User: Which surface does this antibody Fv cover on its target, the bacterial small ribosomal subunit protein bS20?

Target: MANTRSAAKRARQTVKRSLRNRSAVTRLRTMQRQVRSAATPSGDQIRAVISAIDKAAKRGVIHLNAANRRKARLNKALATL

Starting heavy and light variable domains: VH: QVQLVQSGAEVKKPGSSVKVSCKASGGKSNVFNVSWVRQAPGQGLEWMGWIFKTLRFQNYAQKFQGRVIITADESSNTAYMELNSLKSEDTAVYYCAKPGKVRTSGGRYTTIQALAIWGQGTMVTVSS VL: DIVLTQTPLSLPVSLGDQASISCRSSQSVVDSNGNTLLHWYLQKPGQSPKLLIYKVSNRFSGVPDRFSGSGSGTDFTLKISRVEAEDLGVYFCSQGSDDSELTFGAGTKLELK

Here is the predicted structure of the unmutated complex.
């Protein structure tokens, strides 16, 4: 059996990362829903979604190409407010 | 100055449909984020739905779900509201409206999250 | 849906009077950024609604300072310090919270005695 102390450390770090990633996905999904349901979304709400997408992409939770496509649409929406 | 100019009054039979247009003009105005609000004679304001074209969303008030279609045409800078299966209780003035903008201290614009710019209204009368 | 209850529904005044109109929401009207999305409109006879006050207390461009908005939680007030003839008409409150359709109060008709 491989080094059990090293395996236990990797297991704890994996759980911590998984919880953080799920929280980021949930927050992003909630923020996007709030912009969709608001009849008068603000520029601050749209900027908050862009920031959350950047954070999710940095953590590898969403692919960079998907992040860039989503941000392009949000930036166009921000410019047309 | 942003202006919203709506199509003219219409008289319709029950069971028919109406399509009201709302053209934005003046400044760098657009119809990408437009709400539709109606007002029956002597009554209050009723939100029908909205479109945010650049986010590819449209959302309708539950009361109108299945009967209303809201669209926007970027090339003509015109939004549309179509109401199907008309009834006499649909007799109302129909307004298009959009949020206003305010310049922040940083020189950027943000929405004031309230309907600041209103069209002149379109009277739709539904009678047999 | 968030219900907005306006009182009174009719408010007879003399010119120069102070007027006060109440709007109570059935639940919170605060968005995800902490903005309270409670607004006031005036509709004069034969005209489109016009925005007066946005986000509780902010006067829209061109609105005289005799108009003021206040409130917190679910209770909101529009005040007119000295009513002028051009202030007559119907006042509506509205809300646009994240999780609700836009809704309006039933209106308060400000009219001469």
């Amino acid at each position: 059996m491989a080094n059990t102390r090293s395996a236990a450390k990797r297991a704890r770090q994996t759980v911590k990362r998984s919880l953080r990633n799920r929280s980021a996905v949930t927050r992003l999904r909630t923020m996007q829903r709030q912009v969709r349901s608001a009849a008068t979304p603000s520029g601050d709400q749209i900027r908050a979604v862009i920031s959350a997408i950047d954070k999710a992409a940095k953590r590898g939770v969403i692919h960079l190409n998907a992040a860039n496509r989503r941000k392009a649409r949000l930036n166009k929406a921000l410019a047309t407010l | 100055q942003v202006q919203l100019v709506q199509s003219g009054a219409e008289v319709k039979k029950p069971g028919s449909s109406v399509k009201v247009s709302c053209k934005a003009s003046g400044g760098k105005s657009n119809v990408f984020n437009v709400s539709w609000v109606r007002q029956a004679p002597g009554q209050g304001l009723e939100w029908m739905g909205w479109i945010f074209k650049t986010l590819r969303f449209q959302n309708y008030a539950q009361k109108f779900q299945g009967r209303v279609i809201i669209t926007a045409d970027e090339s003509s800078n015109t939004a549309y509201m179509e109401l199907n299966s008309l009834k006499s209780e649909d007799t109302a003035v129909y307004y298009c409206a959009k949020p206003g903008k305010v310049r922040t201290s940083g020189g950027r614009y943000t929405t004031i999250q309230a309907l600041a710019i209103w069209g002149q209204g379109t009277m739709v009368t539904v009678s047999s | 849906d968030i219900v907005l209850t306006q009182t009174p529904l009719s408010l007879p005044v003399s010119l120069g009077d102070q007027a006060s109109i109440s709007c109570r929401s059935s639940q919170s009207v605060v968005d995800s950024n902490g903005n309270t999305l409670l607004h006031w409109y005036l509709q004069k006879p034969g005209q489109s609604p016009k925005l007066l006050i946005y986000k509780v207390s902010n006067r829209f461009s061109g609105v005289p300072d005799r108009f003021s908005g206040s409130g917190s939680g679910t209770d909101f007030t529009l005040k007119i310090s000295r009513v002028e003839a051009e202030d007559l008409g119907v006042y509506f409150c509205s809300q646009g919270s994240d999780d609700s359709e836009l809704t309006f109060g039933a209106g308060t008709k400000l009219e001469l005695k």

Advisor: The surface of interest is a short loop, the helix ends flanking it, and the end of the C-terminal helix. All structures and binding changes here are computed predictions, not measurements. Numbering is sequential along each chain. H: and L: mark the antibody's heavy and light chains, and target residues have no prefix.

User: What happens with H:phenylalanine 32 to arginine, H:threonine 111 to asparagine and H:glutamine 113 to isoleucine together?

Advisor: The starting design has no reliable pose, so these residues have no known partners. Predicted binding is reduced. The variant cannot be placed reliably either, leaving no contacts to explain why.

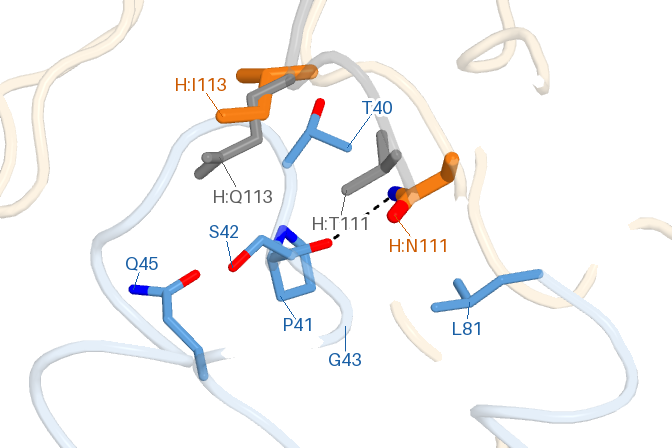
H:glutamine 113 to isoleucine and H:threonine 111 to asparagine near target Thr40 to Gly43, Gln45 and Leu81, with old side chains gray, new ones orange and target residues blue. The close-ups each come from a single predicted structure, whose polar contacts are dashed; only those that persist from model to model count as bonds in the text.

User: And H:proline 99 to leucine?

Advisor: This proline, at the base of CDR-H3, likewise has no assignable contacts. Predicted binding is greatly improved, and the design becomes the parent sequence. A defined pose emerges, with H:Leu99 resting against Thr40. Leucine may supply a useful nonpolar contact, and removing proline's backbone constraint may let the CDR settle.

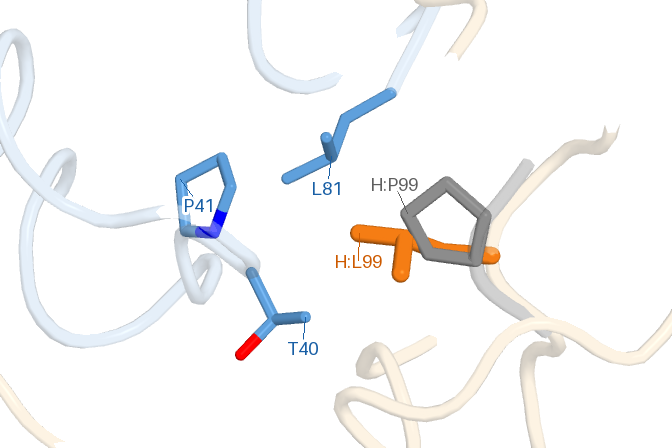
H:proline 99 to leucine, with target Thr40, Pro41 and Leu81.

User: What about H:glutamine 113 to arginine?

Advisor: In CDR-H3, the glutamine hydrogen-bonds to the Thr40 backbone and lies against Ser42. The swap is predicted to be beneficial and is carried forward. Arginine keeps those contacts and also bonds to the Thr40 side chain, probably helped by its reach and donor-rich tip. Elsewhere, L:Asn33 engages Asp44, L:Ser100 bonds to Ala39, and H:Arg108 leaves the like-charged Arg47, though H:Trp50 stops packing against Ala39.

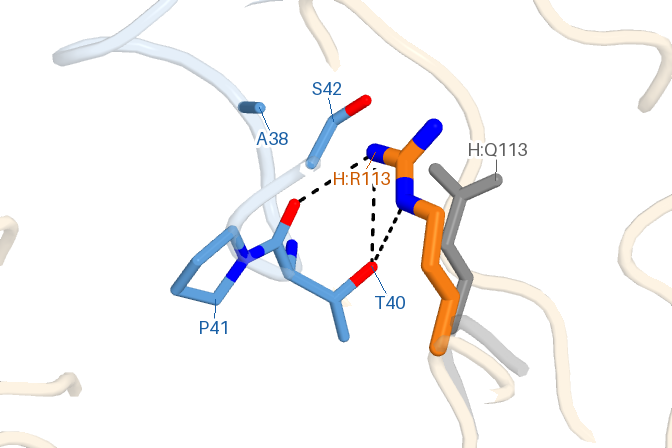
H:glutamine 113 to arginine, with target Ala38, Thr40, Pro41 and Ser42.

User: How does H:lysine 101 to arginine fare?

Advisor: This CDR-H3 lysine only grazes Leu81, the target's last residue. Predicted binding is essentially unchanged, so the parent sequence stays. Arginine bonds to the Leu81 backbone, but H:Thr54 loses its hydrogen bond to Thr80, and the changes may cancel.

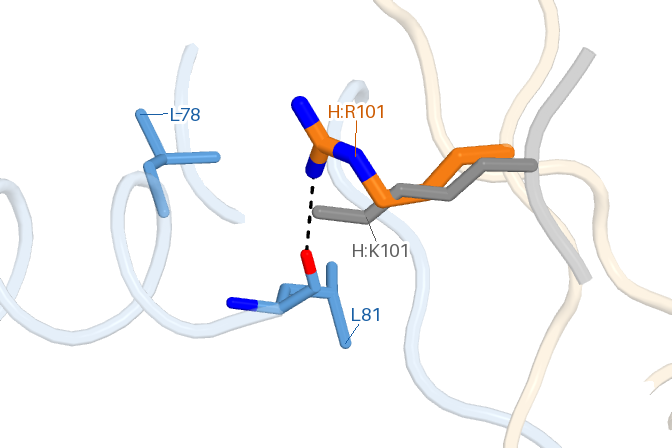
H:lysine 101 to arginine, with target Leu78 and Leu81.

User: What does H:leucine 55 to serine do?

Advisor: The leucine sits in CDR-H2, against Leu74 and Ala77 of the C-terminal helix. This design is a much poorer predicted binder. Serine finds no stable partner, and other contacts along that helix end disappear: H:Asn30 with Thr80, H:Asn33 with Leu81, and H:Thr54 with Ala77. The leucine seems to be a hydrophobic anchor that a small polar side chain cannot replace.

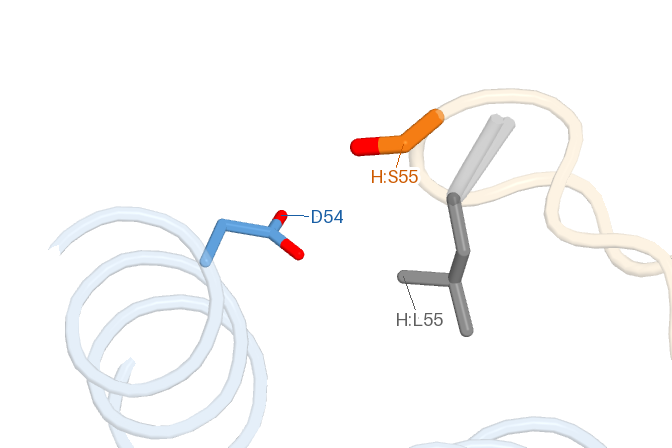
H:leucine 55 to serine, with the old binder laid onto the new pose and target Asp54 drawn.

User: And H:asparagine 59 to threonine?

Advisor: This CDR-H2 asparagine hydrogen-bonds to the backbone of Arg36 and Ala38. The swap is predicted to be deleterious. Threonine retains only the Arg36 bond, while H:Trp50 loses its bond to Ala39 and H:Asn33 leaves Leu81. New packing against Ala39 and Arg73 apparently fails to compensate. The longer amide probably bridges this stretch of backbone better than a hydroxyl.

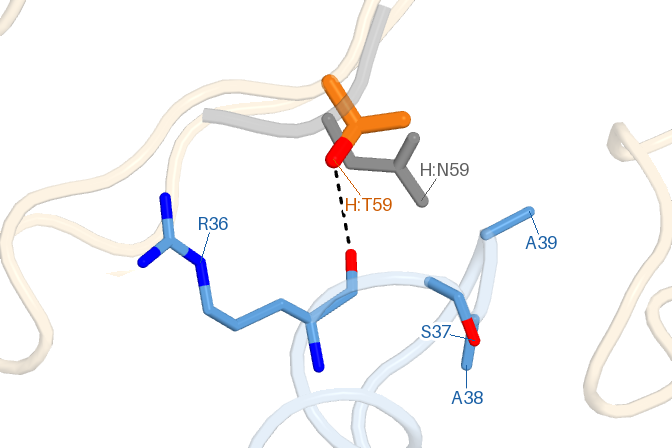
H:asparagine 59 to threonine, with target Arg36, Ser37, Ala38 and Ala39.

User: Suppose we combine H:threonine 54 to isoleucine, H:lysine 101 to arginine and L:asparagine 33 to serine?

Advisor: H:Thr54 in CDR-H2 lies against Lys76, Ala77 and Thr80, and hydrogen-bonds to Thr80. H:Lys101 brushes Leu81, and L:Asn33 in CDR-L1 touches and bonds to Asp44. The result is a better predicted binder, and all three swaps enter the parent sequence. Isoleucine gives up the hydrogen bond but extends its packing to Arg73. Serine still bonds to Asp44, arginine has no persistent contact, and H:Phe52 leaves Ile46. Broader nonpolar coverage of the helix is a plausible reason, but no single swap can be credited.

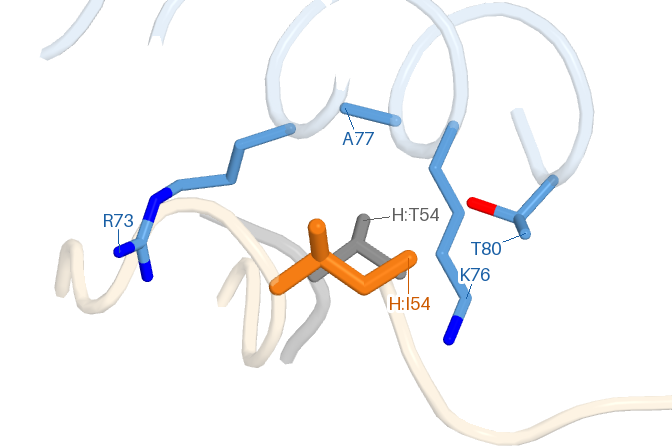
H:threonine 54 to isoleucine, with target Arg73, Lys76, Ala77 and Thr80.

User: How about H:phenylalanine 57 to methionine with L:serine 97 to glycine?

Advisor: The CDR-H2 phenylalanine rests on Val35 and Arg36, while the CDR-L3 serine just skims Ala38 and Ala39. Predicted binding is improved, and both swaps are kept. Methionine covers the same residues, glycine makes a backbone-to-backbone hydrogen bond with Ala39, and H:Arg101 now bonds to the Ala79 backbone. Glycine may let CDR-L3 approach more closely, though methionine's flexibility could also matter.

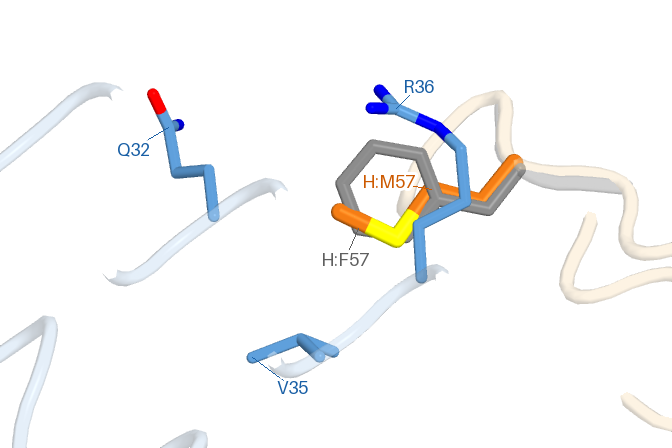
H:phenylalanine 57 to methionine, with target Gln32, Val35 and Arg36.

User: What comes of H:tryptophan 50 to arginine, L:serine 33 to histidine and L:aspartate 98 to tyrosine?

Advisor: The CDR-H2 tryptophan lies against Arg36 and Pro41 and bonds to the backbone of Ala38 and Ala39. L:Ser33 engages Asp44, and L:Asp98 in CDR-L3 lightly touches Ala38, Ser42 and Gln45. Predicted binding is sharply reduced. Arginine bonds to the backbone of Val35, Arg36 and Ala38 and touches Ala39 and Pro41, histidine holds Asp44, and tyrosine meets Gln45. However, H:Asn33 loses Pro41 and Leu81, and H:Asn59 shifts its bond from Arg36 to Ser37. Losing the broad aromatic ring may unsettle the site, but the other swaps could share responsibility.

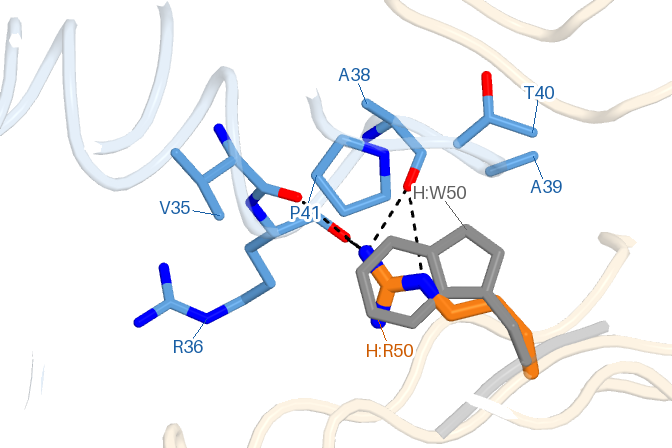
H:tryptophan 50 to arginine, with target Val35, Arg36 and Ala38 to Pro41.

User: And H:arginine 113 to tyrosine with L:glycine 96 to isoleucine?

Advisor: The arginine bonds to Thr40 and the Pro41 backbone and touches Ser42. The glycine, in CDR-L3, bonds to Thr40 through its own backbone. The pair is predicted to be strongly deleterious, and no dependable pose remains. Disrupted hydrogen bonding or crowding around Thr40 could be responsible.

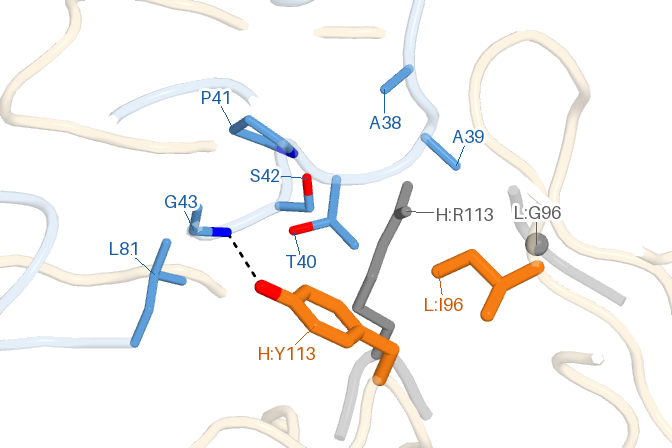
H:arginine 113 to tyrosine and L:glycine 96 to isoleucine, with target Ala38 to Gly43 and Leu81.

User: What about L:aspartate 99 to asparagine?

Advisor: This CDR-L3 aspartate hydrogen-bonds to Ser37. The swap is predicted to be neutral and is not adopted. Asparagine makes no lasting contact, which suggests that the bond contributes little.

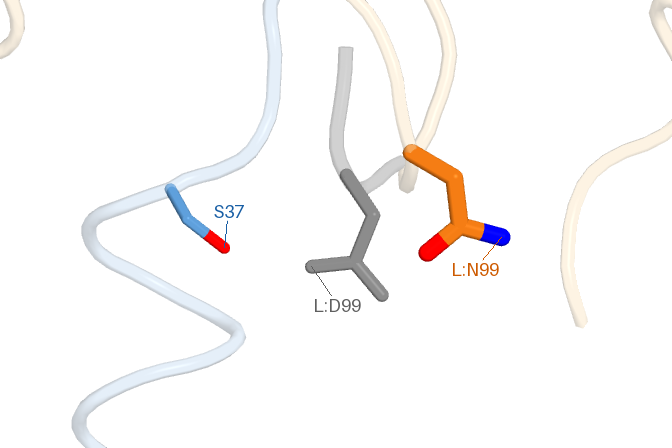
L:aspartate 99 to asparagine, with target Ser37.

User: What happens with H:isoleucine 54 to leucine, L:serine 100 to tyrosine and L:glutamate 101 to leucine?

Advisor: The isoleucine covers Arg73, Lys76, Ala77 and Thr80. In CDR-L3, the serine shares a backbone hydrogen bond with Ala39, which the glutamate only brushes. This is a far poorer predicted binder, and its placement becomes uncertain. Bulk beside Ala39 or a changed fit on the helix might be the cause, but there are no contacts to tell them apart.

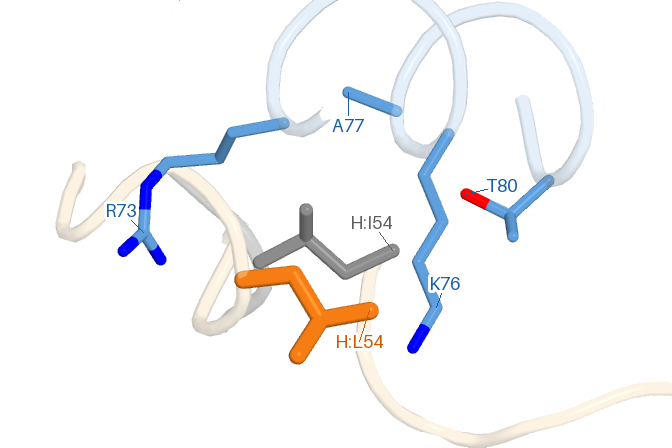
H:isoleucine 54 to leucine, with the variant laid onto the earlier design's pose and target Arg73, Lys76, Ala77 and Thr80 drawn.

User: How do H:arginine 56 to aspartate and L:serine 100 to asparagine fare together?

Advisor: The CDR-H2 arginine sits near the similarly charged Arg73, and the serine bonds to Ala39 through its backbone. Predicted binding is about the same, so neither is kept. Aspartate removes the repulsion but hardly reaches Arg73, while H:Arg108 comes close to Arg47, possibly offsetting any gain. Asparagine preserves the Ala39 bond, which needs only the main chain.

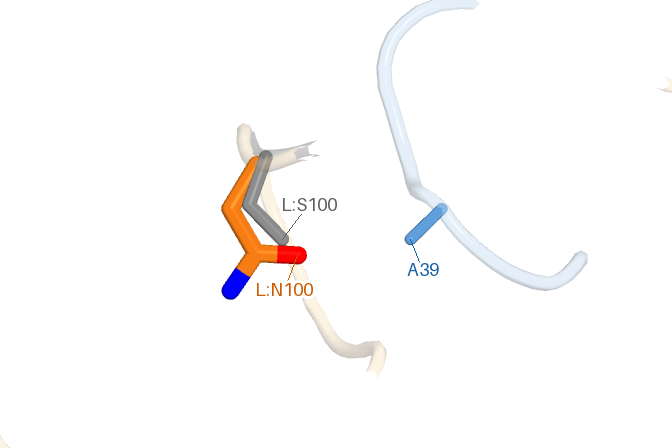
L:serine 100 to asparagine, with target Ala39.

User: And H:isoleucine 54 to histidine with L:glycine 97 to lysine?

Advisor: The isoleucine spans the helix face from Arg73 to Thr80, and the glycine bonds to the Ala39 backbone. Predicted binding is reduced. Histidine keeps Lys76, Ala77 and Thr80 but misses Arg73, and lysine only skims Ala39. L:Gly96 also loses its Thr40 bond, although H:Phe52 regains Ile46. Reduced helix coverage and a displaced CDR-L3 are both plausible causes.

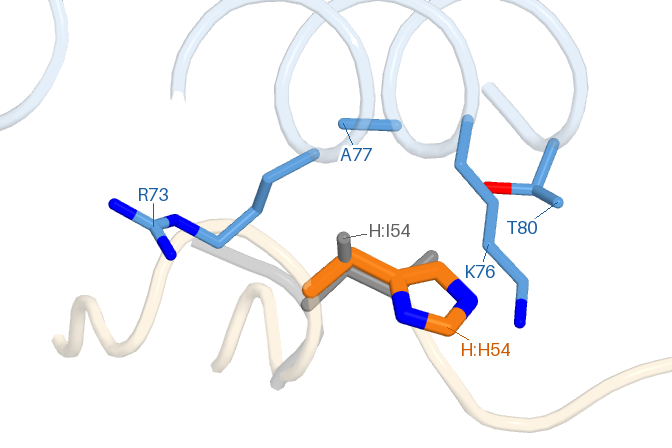
H:isoleucine 54 to histidine, with target Arg73, Lys76, Ala77 and Thr80.

User: What about L:glycine 96 to glutamine with L:glutamate 101 to tryptophan?

Advisor: The glycine's backbone bonds to Thr40, and the glutamate makes slight contact with Ala39. Together the swaps are predicted to be highly deleterious, leaving no trustworthy pose. Both add bulk beside the target loop, so crowding is a reasonable guess.

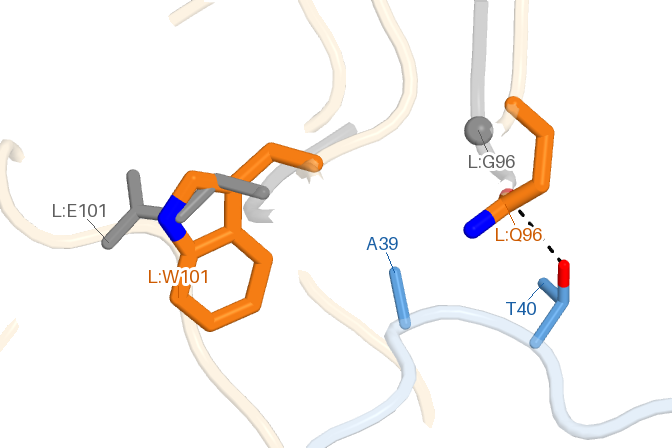
L:glycine 96 to glutamine and L:glutamate 101 to tryptophan, with target Ala39 and Thr40.

User: And L:glycine 96 to threonine?

Advisor: Again the starting contact is the backbone bond to Thr40. Predicted binding is effectively unchanged, and the parent sequence stands. Threonine packs against Thr40 instead, L:Ser100 gains a backbone bond to Ser37, and L:Leu102 touches Ala39. Meanwhile, L:Asp31 nears the like-charged Asp44, and L:Ser33 stops packing there. These changes may balance, so glycine does not seem essential here.

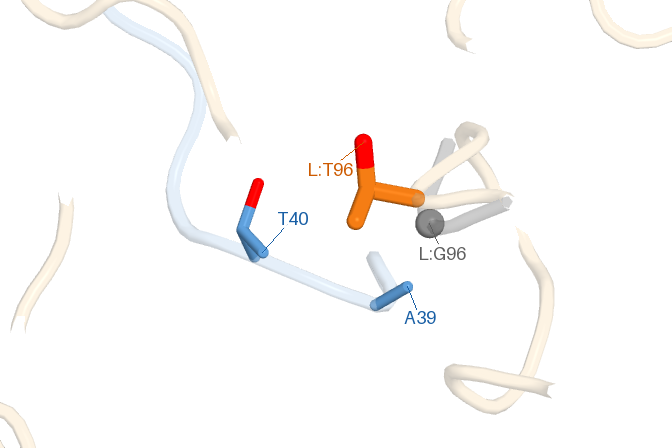
L:glycine 96 to threonine, with target Ala39 and Thr40.

User: Which design is best overall?

Advisor: The one carrying H:Ile54, H:Met57, H:Leu99, H:Arg101, H:Arg113, L:Ser33 and L:Gly97. It is a far better predicted binder than the start, with a confidently modelled interface.

Its sequence: VH: QVQLVQSGAEVKKPGSSVKVSCKASGGKSNVFNVSWVRQAPGQGLEWMGWIFKILRMQNYAQKFQGRVIITADESSNTAYMELNSLKSEDTAVYYCAKLGRVRTSGGRYTTIRALAIWGQGTMVTVSS VL: DIVLTQTPLSLPVSLGDQASISCRSSQSVVDSSGNTLLHWYLQKPGQSPKLLIYKVSNRFSGVPDRFSGSGSGTDFTLKISRVEAEDLGVYFCSQGGDDSELTFGAGTKLELK

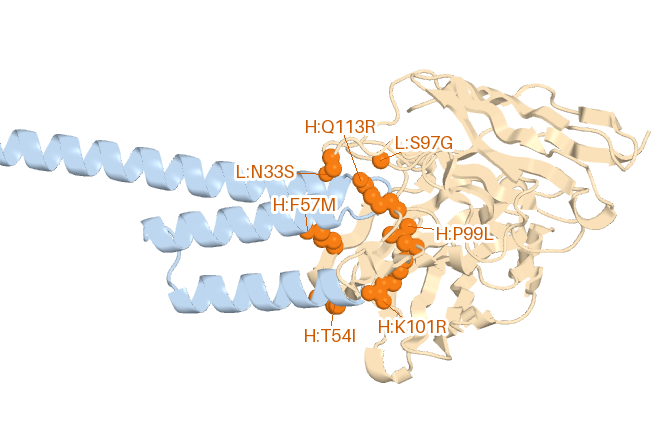
The whole final complex, with the target pale blue, the binder pale orange and side chains that differ from the start as orange spheres.

User: So what does this target want from a binder?

Advisor: The predictions favor hydrogen bonding to the loop around Ala39 and Thr40, combined with nonpolar cover of the C-terminal helix. Single swaps give the clearest support for leucine at H:99 against Thr40, arginine at H:113 bonding to that residue, asparagine at H:59 bridging the Arg36 and Ala38 backbone, and hydrophobic leucine at H:55 against Leu74 and Ala77.

Combined swaps point more tentatively to tryptophan at H:50 over Pro41, isoleucine at H:54 along the helix, methionine at H:57 on Val35 and Arg36, and glycine at L:97 beside Ala39. There is some latitude at L:96, L:99 and L:100 for threonine, asparagine and asparagine, respectively.

The predictions argue against proline at H:99, a small polar residue at H:55, threonine at H:59 and, less certainly, bulky additions where CDR-L3 meets the target loop.